Researcher: Which surface does this nanobody cover on the RelE/StbE family toxin from Enterococcus asini?

Target: MATIATSYTPFIATFFTKPTEETKLLDFIQTKLPIYVAQRSPKIKPVAGSQHLYELKVHIGADFYRLAYRYESNQIQALYLTKTLRKVHFDREVLRFLRSSS

Starting nanobody: QVKLEESGGGLVQAGGSLRLSCAASGSISGIYIVGWFRQAPGKEREFVADILRKNGGTYYADSVKGRFTIYRDNYKNTVYLQMNSLKPEDTAVYYCNAFTARDLRSYWGQGTQVTVSS

Folding the sequences together gives this model.
Amino acid sequence: MATIATSYTPFIATFFTKPTEETKLLDFIQTKLPIYVAQRSPKIKPVAGSQHLYELKVHIGADFYRLAYRYESNQIQALYLTKTLRKVHFDREVLRFLRSSS
Amino acid sequence: QVKLEESGGGLVQAGGSLRLSCAASGSISGIYIVGWFRQAPGKEREFVADILRKNGGTYYADSVKGRFTIYRDNYKNTVYLQMNSLKPEDTAVYYCNAFTARDLRSYWGQGTQVTVSS
Repeated sequence: MATIATSYTPFIATFFTKPTEETKLLDFIQTKLPIYVAQRSPKIKPVAGSQHLYELKVHIGADFYRLAYRYESNQIQALYLTKTLRKVHFDREVLRFLRSSS
Repeated sequence: QVKLEESGGGLVQAGGSLRLSCAASGSISGIYIVGWFRQAPGKEREFVADILRKNGGTYYADSVKGRFTIYRDNYKNTVYLQMNSLKPEDTAVYYCNAFTARDLRSYWGQGTQVTVSS
């Protein structure tokens, strides 16, 4: 079975200023997220019904976040992280972010 | 490659209505969301409304909510913006935008002018 490769954008890499939270986020993306994806975890939801954009809640430090990522061809690319937890608001926020960045 | 063609702009009196059209052609199977943005002279481009391709979910800027309706015609690969109760502050060039989630790319039309006279 092919290994799922992971990557992340500069936005993700610089989201946290504290090293502890930064390390937890990057470790989650690199080690735990591929496991959830491979297991088809029910915690993973599509962003606005997409076949290429997904999201899940992640606990980092004292807070919960939603992490958006792209998944295609056994490759994960983390794209966006926010404390916006309501699904309908999160999906819109992600799409606006990606449209402005492209 | 996606090409977008806007039409339906024009001059209308305040309180009037217009319907904008955005016809998509080319590699359209990858389009994830289509929407409208507008830009008035000397202002930044602002979001107006969009519609998801898969489930038809819509979203509106607060400034147009209740007055504008976005919808699509699946047979013609065309997205429409019905603009009712138009105000002079709606005067702008309206741009269609399509976003492809696979490539993370935006495509823009050339724009159509809407002018609302007082």

Modeller: It covers the target's C-terminal helix, neighbouring strands and the loop around Gly49, with both chains numbered sequentially. All structures and outcomes here are computed predictions, not measurements.

Researcher: In the first round, does Y59D with F99N gain or lose affinity?

Modeller: It loses predicted affinity. Tyr59 in CDR2 rests against target Arg92, and Phe99 in CDR3 against target Leu98, Arg99 and Ser102. The variant has no reliable pose. Losing aromatic surface may hurt, but neither substitution is isolated.

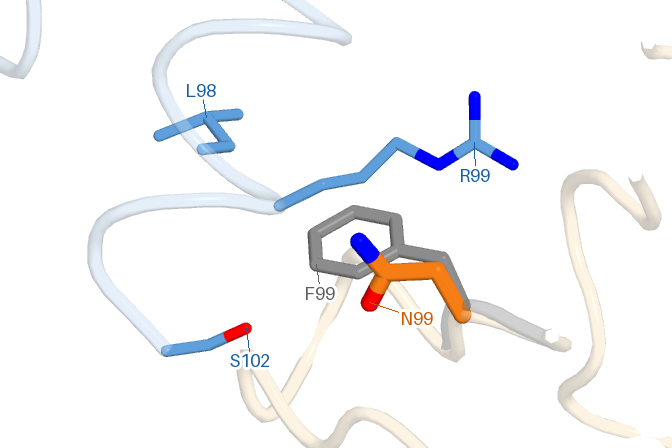
F99N overlaid on the earlier pose, with the old side chain gray, the new orange, and target Leu98, Arg99 and Ser102 blue. Each close-up shows one of several predicted models, with close polar atoms joined by dashes; the description keeps to bonds found in a majority of the models.

Researcher: Is G35Y worth pursuing?

Modeller: No, it is predicted to bind worse. Gly35 in CDR1 only grazes target Arg99. A tyrosine may not fit there, though no dependable pose shows this.

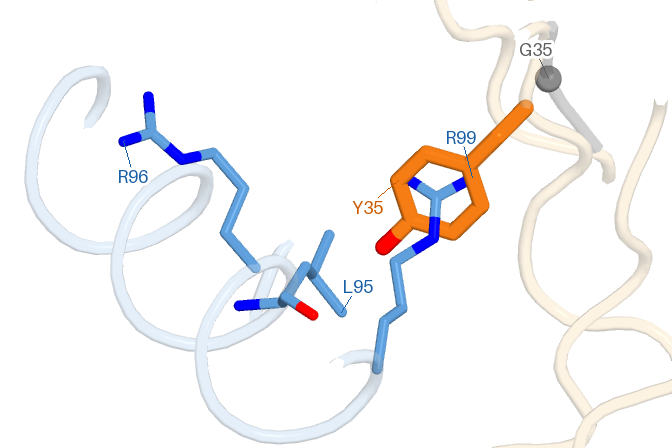
G35Y overlaid near target Leu95, Arg96 and Arg99.

Researcher: What happens to affinity with Y32F and S106D?

Modeller: Predicted affinity falls. Tyr32 in CDR1 lies against target Ser50 and Leu95, while Ser106 in CDR3 hydrogen-bonds to target Ser102. One loses a hydroxyl and the other gains a charge, but the pose is uncertain and either could be responsible.

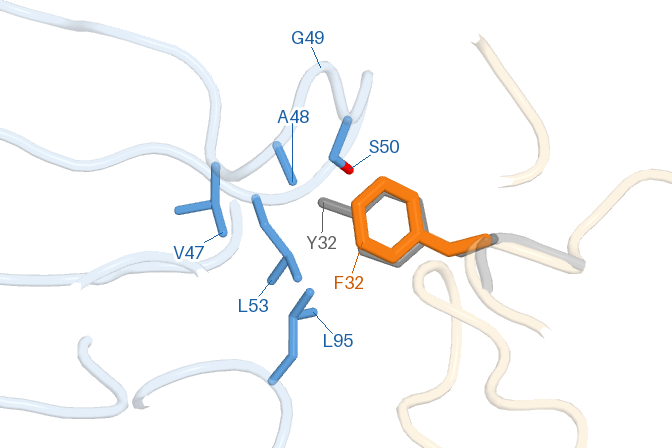
Y32F overlaid near target Ser50, Leu53 and Leu95.

Researcher: What does D50E do?

Modeller: Nothing, in the prediction. Glutamate keeps the salt bridge from this CDR2 position to target Arg99, so charge seems to matter more than length.

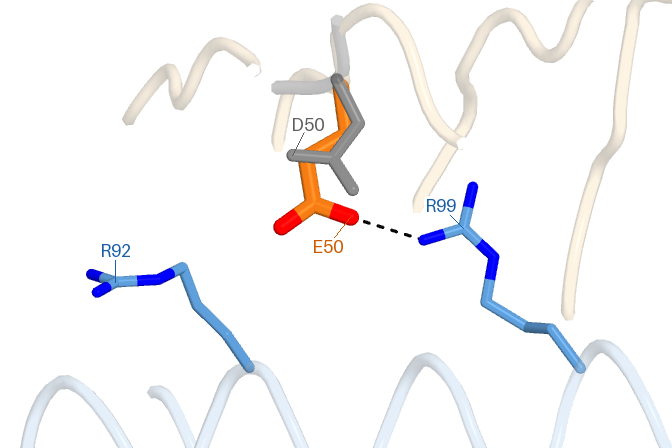
D50E with target Arg92 and Arg99.

Researcher: Does F99I alone gain or lose affinity?

Modeller: Neither, as modelled. Isoleucine might replace the ring's hydrophobic contact with the target helix, but its pose is unreliable, so that remains doubtful.

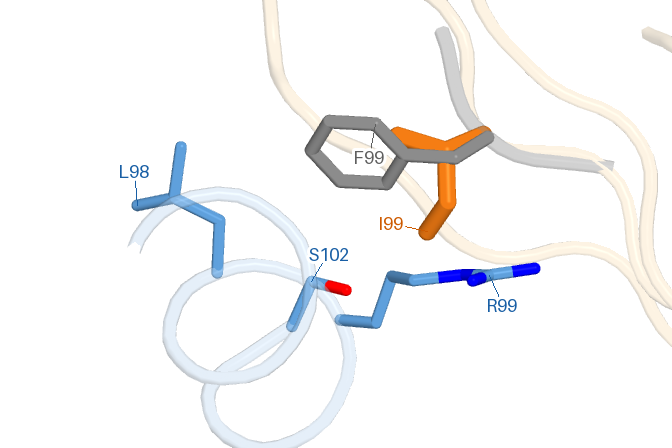
F99I overlaid near target Leu98, Arg99 and Ser102.

Researcher: Does S106L merit pursuing?

Modeller: No, weaker binding is expected. Leucine lacks the hydroxyl that bonds to target Ser102 and may be too bulky, though it cannot be placed with confidence.

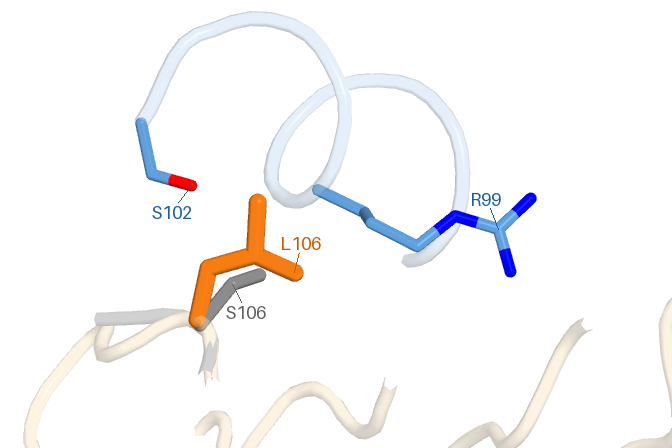
S106L with target Arg99 and Ser102.

Researcher: How does affinity respond to K54E?

Modeller: Predicted affinity rises, making this the incumbent, our best design so far. Lys54 in CDR2 leans on target Gly49, whereas glutamate rests on target Ala48 and hydrogen-bonds to the Gly49 backbone. Binder Asp50 also gains packing against target Arg99. These contacts apparently outweigh the nearby like charge of target Asp91.

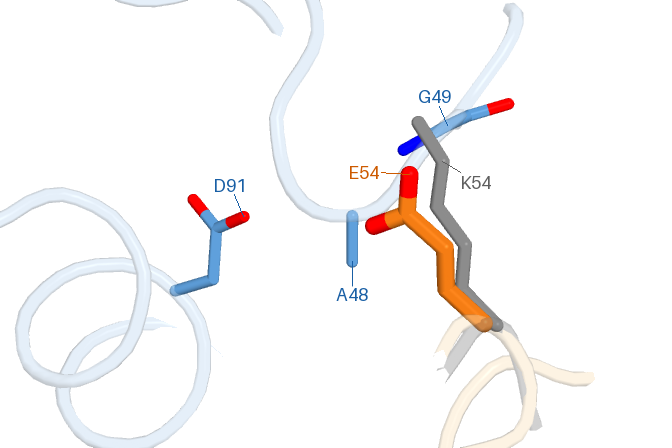
K54E in the new pose with target Ala48, Gly49 and Asp91.

Researcher: A verdict on Y32L with T58G?

Modeller: Improvement, and a large predicted one, so both carry forward. Leu32 meets target Ser50 and Leu95 as tyrosine does, and CDR2 position 58 still just brushes target Arg92. Binder Glu54 no longer sits close to target Asp91, and binder Asp50 loses its added packing. Leucine may fit more neatly, or glycine may relax the loop, but the contacts neither explain the size of the gain nor apportion it.

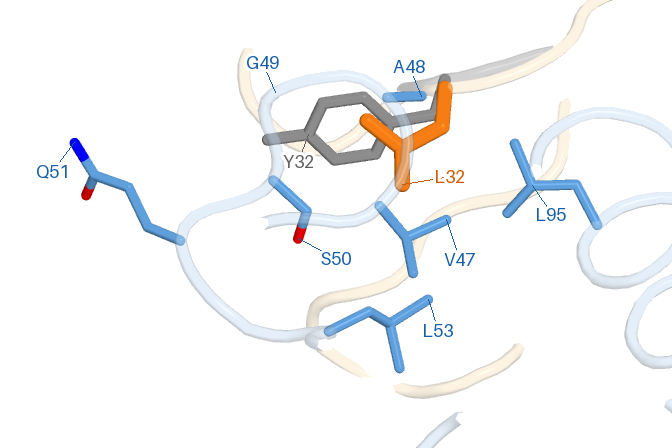
Y32L with target Ser50, Leu53 and Leu95.

Researcher: Does T100S gain or lose against that incumbent?

Modeller: Neither, by prediction. Neither side chain makes lasting target contact from this CDR3 position, so the missing methyl probably matters little.

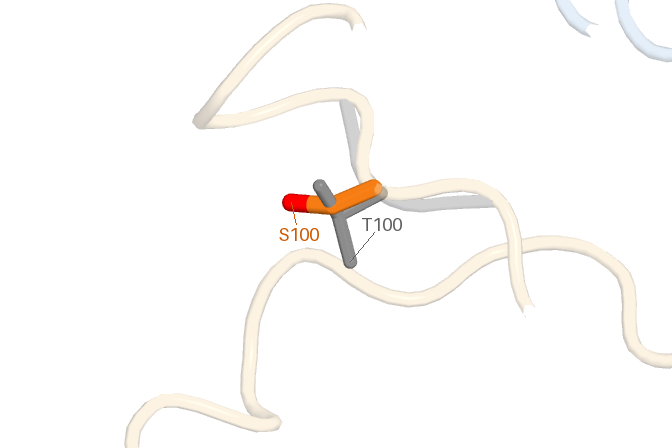
T100S, with no target residue close enough to draw.

Researcher: Is G57S worth pursuing?

Modeller: Yes, it is predicted to bind better and becomes the incumbent. Serine keeps this CDR2 position's backbone hydrogen bond to target Arg92 and adds another through its hydroxyl. That plausibly accounts for the gain, even with binder Glu54 back near target Asp91.

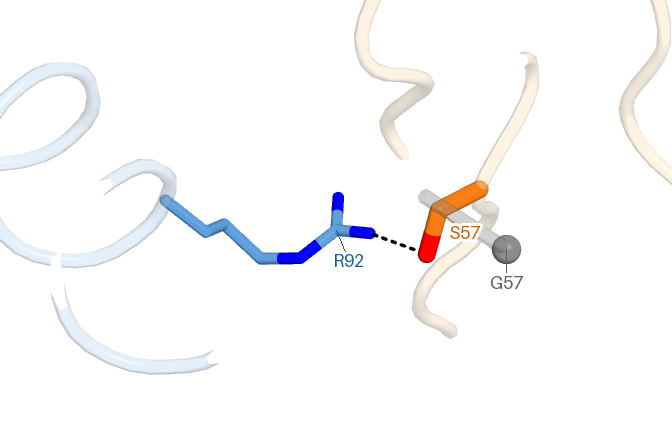
G57S with target Arg92.

Researcher: What happens when D50F is introduced?

Modeller: Predicted affinity falls sharply. In the incumbent, Asp50 forms salt bridges with target Arg92, Arg96 and Arg99, plus a backbone hydrogen bond to Arg92. Phenylalanine gives no trustworthy pose, probably because it puts an uncharged ring amid those positive charges.

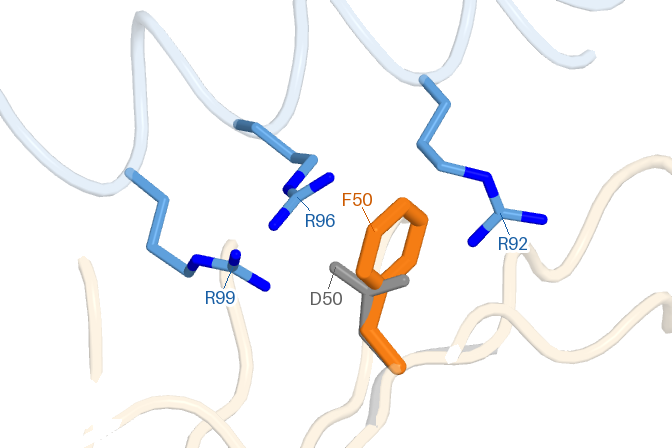
D50F overlaid near target Arg92, Arg96 and Arg99.

Researcher: A verdict on R102M with S106V?

Modeller: Unchanged, as computed. In CDR3, methionine keeps Arg102's backbone hydrogen bond to target Arg70 but drops its contact with target His52. Val106 trades hydrogen bonds to target Ser102 for packing on target Arg99, which binder Asn97 stops touching. Gains and losses may cancel.

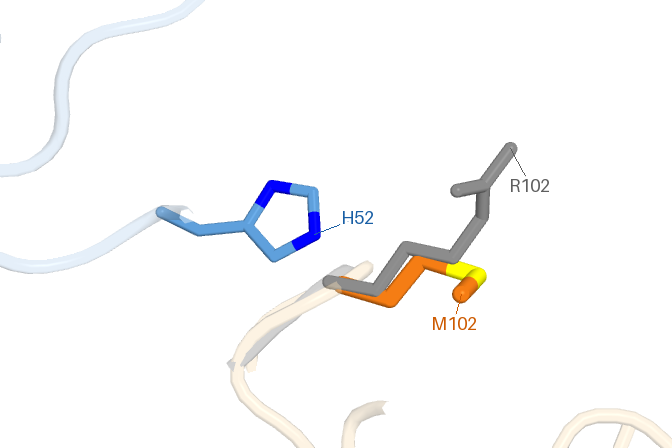
R102M with target His52.

Researcher: Is R105N a gain or a loss?

Modeller: Neither is predicted. Both residues merely skim target Ser102 from CDR3, so the charge seems dispensable.

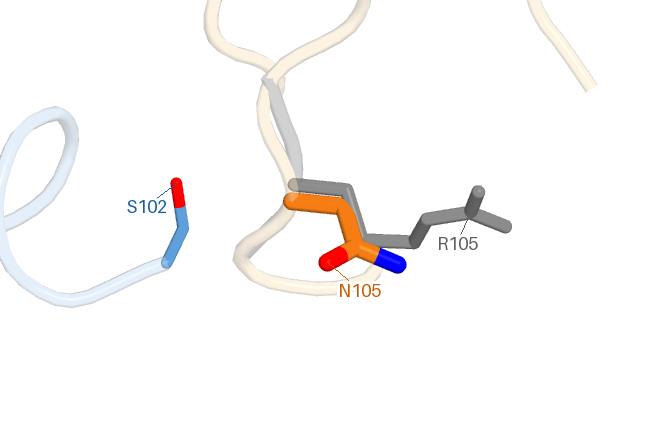
R105N with target Ser102.

Researcher: Is D50S with D103T worth pursuing?

Modeller: No, predicted binding is far worse. The binder adopts a different pose, with its Ser50 hydrogen-bonding to target Gln75 and the arginine salt bridges gone. CDR3 position 103 loses only a faint contact with target Arg70. Given D50F, I suspect the missing charge at 50, though this pair cannot prove it.

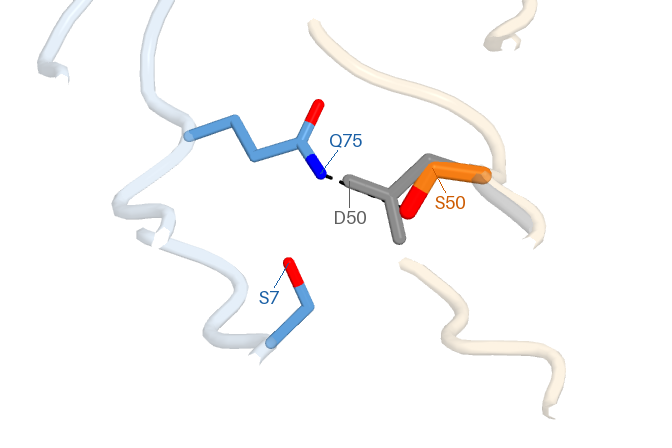
D50S in the new pose with target Ser7 and Gln75.

Researcher: What does R102S do to affinity?

Modeller: Predicted affinity holds steady. Serine preserves both the contact with target His52 and the backbone hydrogen bond to target Arg70, suggesting that the long, charged side chain adds little.

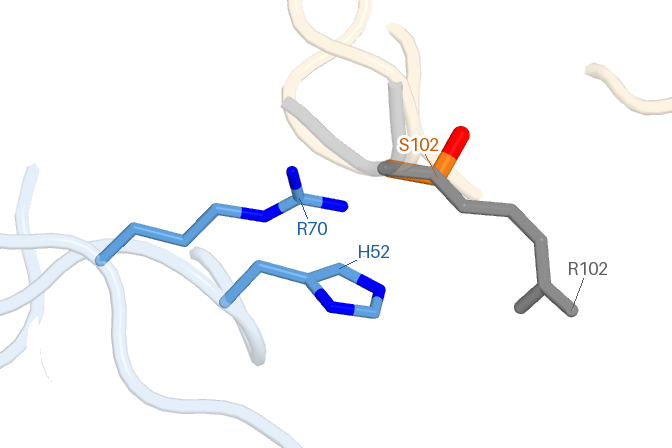
R102S with target His52 and Arg70.

Researcher: A verdict on L104A?

Modeller: Decline, in the prediction. Leu104 in CDR3 packs against Arg70 and Leu79 on the target's strands. Alanine hardly reaches target Arg70 and Ser102, so the likely cost is lost hydrophobic contact.

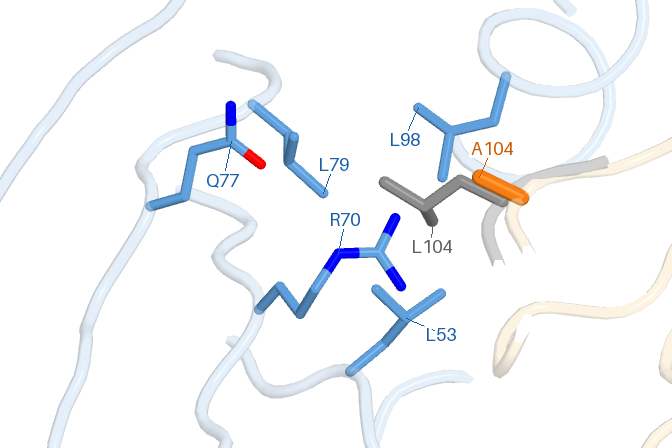
L104A with target Arg70, Leu79 and Leu98.

Researcher: Does G58L with F99G gain or lose affinity?

Modeller: It loses heavily in the prediction, and no convincing pose emerges. Glycine removes the ring covering target Leu95, Leu98 and Arg99, while leucine adds bulk where Gly58 scarcely meets target Arg92. Either could do the damage.

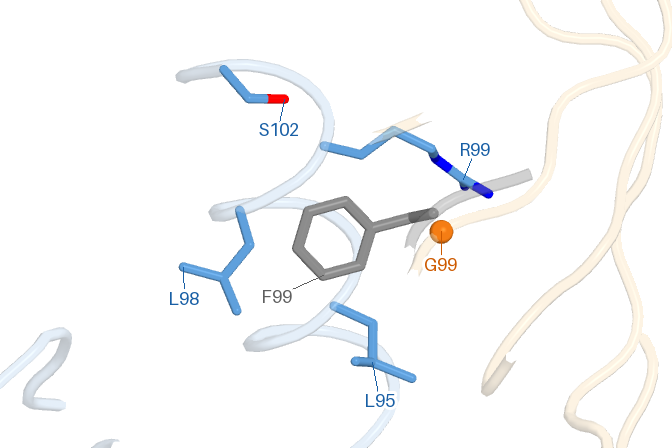
F99G with target Leu95, Leu98 and Arg99.

Researcher: Which design comes out best?

Modeller: The one carrying Y32L, K54E, G57S and T58G, which has a confidently modelled interface and is predicted to bind far better than the start.

Its sequence: QVKLEESGGGLVQAGGSLRLSCAASGSISGILIVGWFRQAPGKEREFVADILRENGSGYYADSVKGRFTIYRDNYKNTVYLQMNSLKPEDTAVYYCNAFTARDLRSYWGQGTQVTVSS

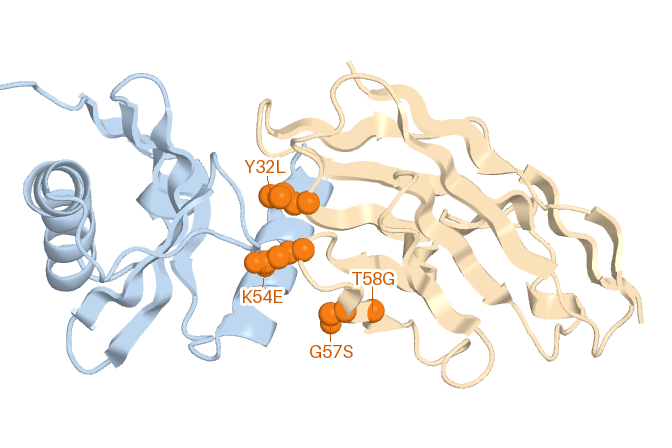
The final complex, with the target pale blue, the binder pale orange and side chains that differ from the start as orange spheres.

Researcher: So what does this target want from a binder?

Modeller: The predictions favor an acidic residue at binder position 50, facing target Arg92, Arg96 and Arg99. Around it, they favor Ser57 hydrogen-bonding to target Arg92, Tyr59 lying along the arginines, and Glu54 at the target's Ala48 loop.

They also favor hydrophobic cover: Phe99 over the helix leucines, Leu104 against target Leu79, and Leu32 at target Leu95, the last supported only together with Gly58. Binder positions 100, 102 and 105 tolerate the substitutions tried. The predictions argue against removing the charge at 50, shrinking 104, or placing tyrosine at 35 or leucine at 106, and less directly against a small or polar residue at 99.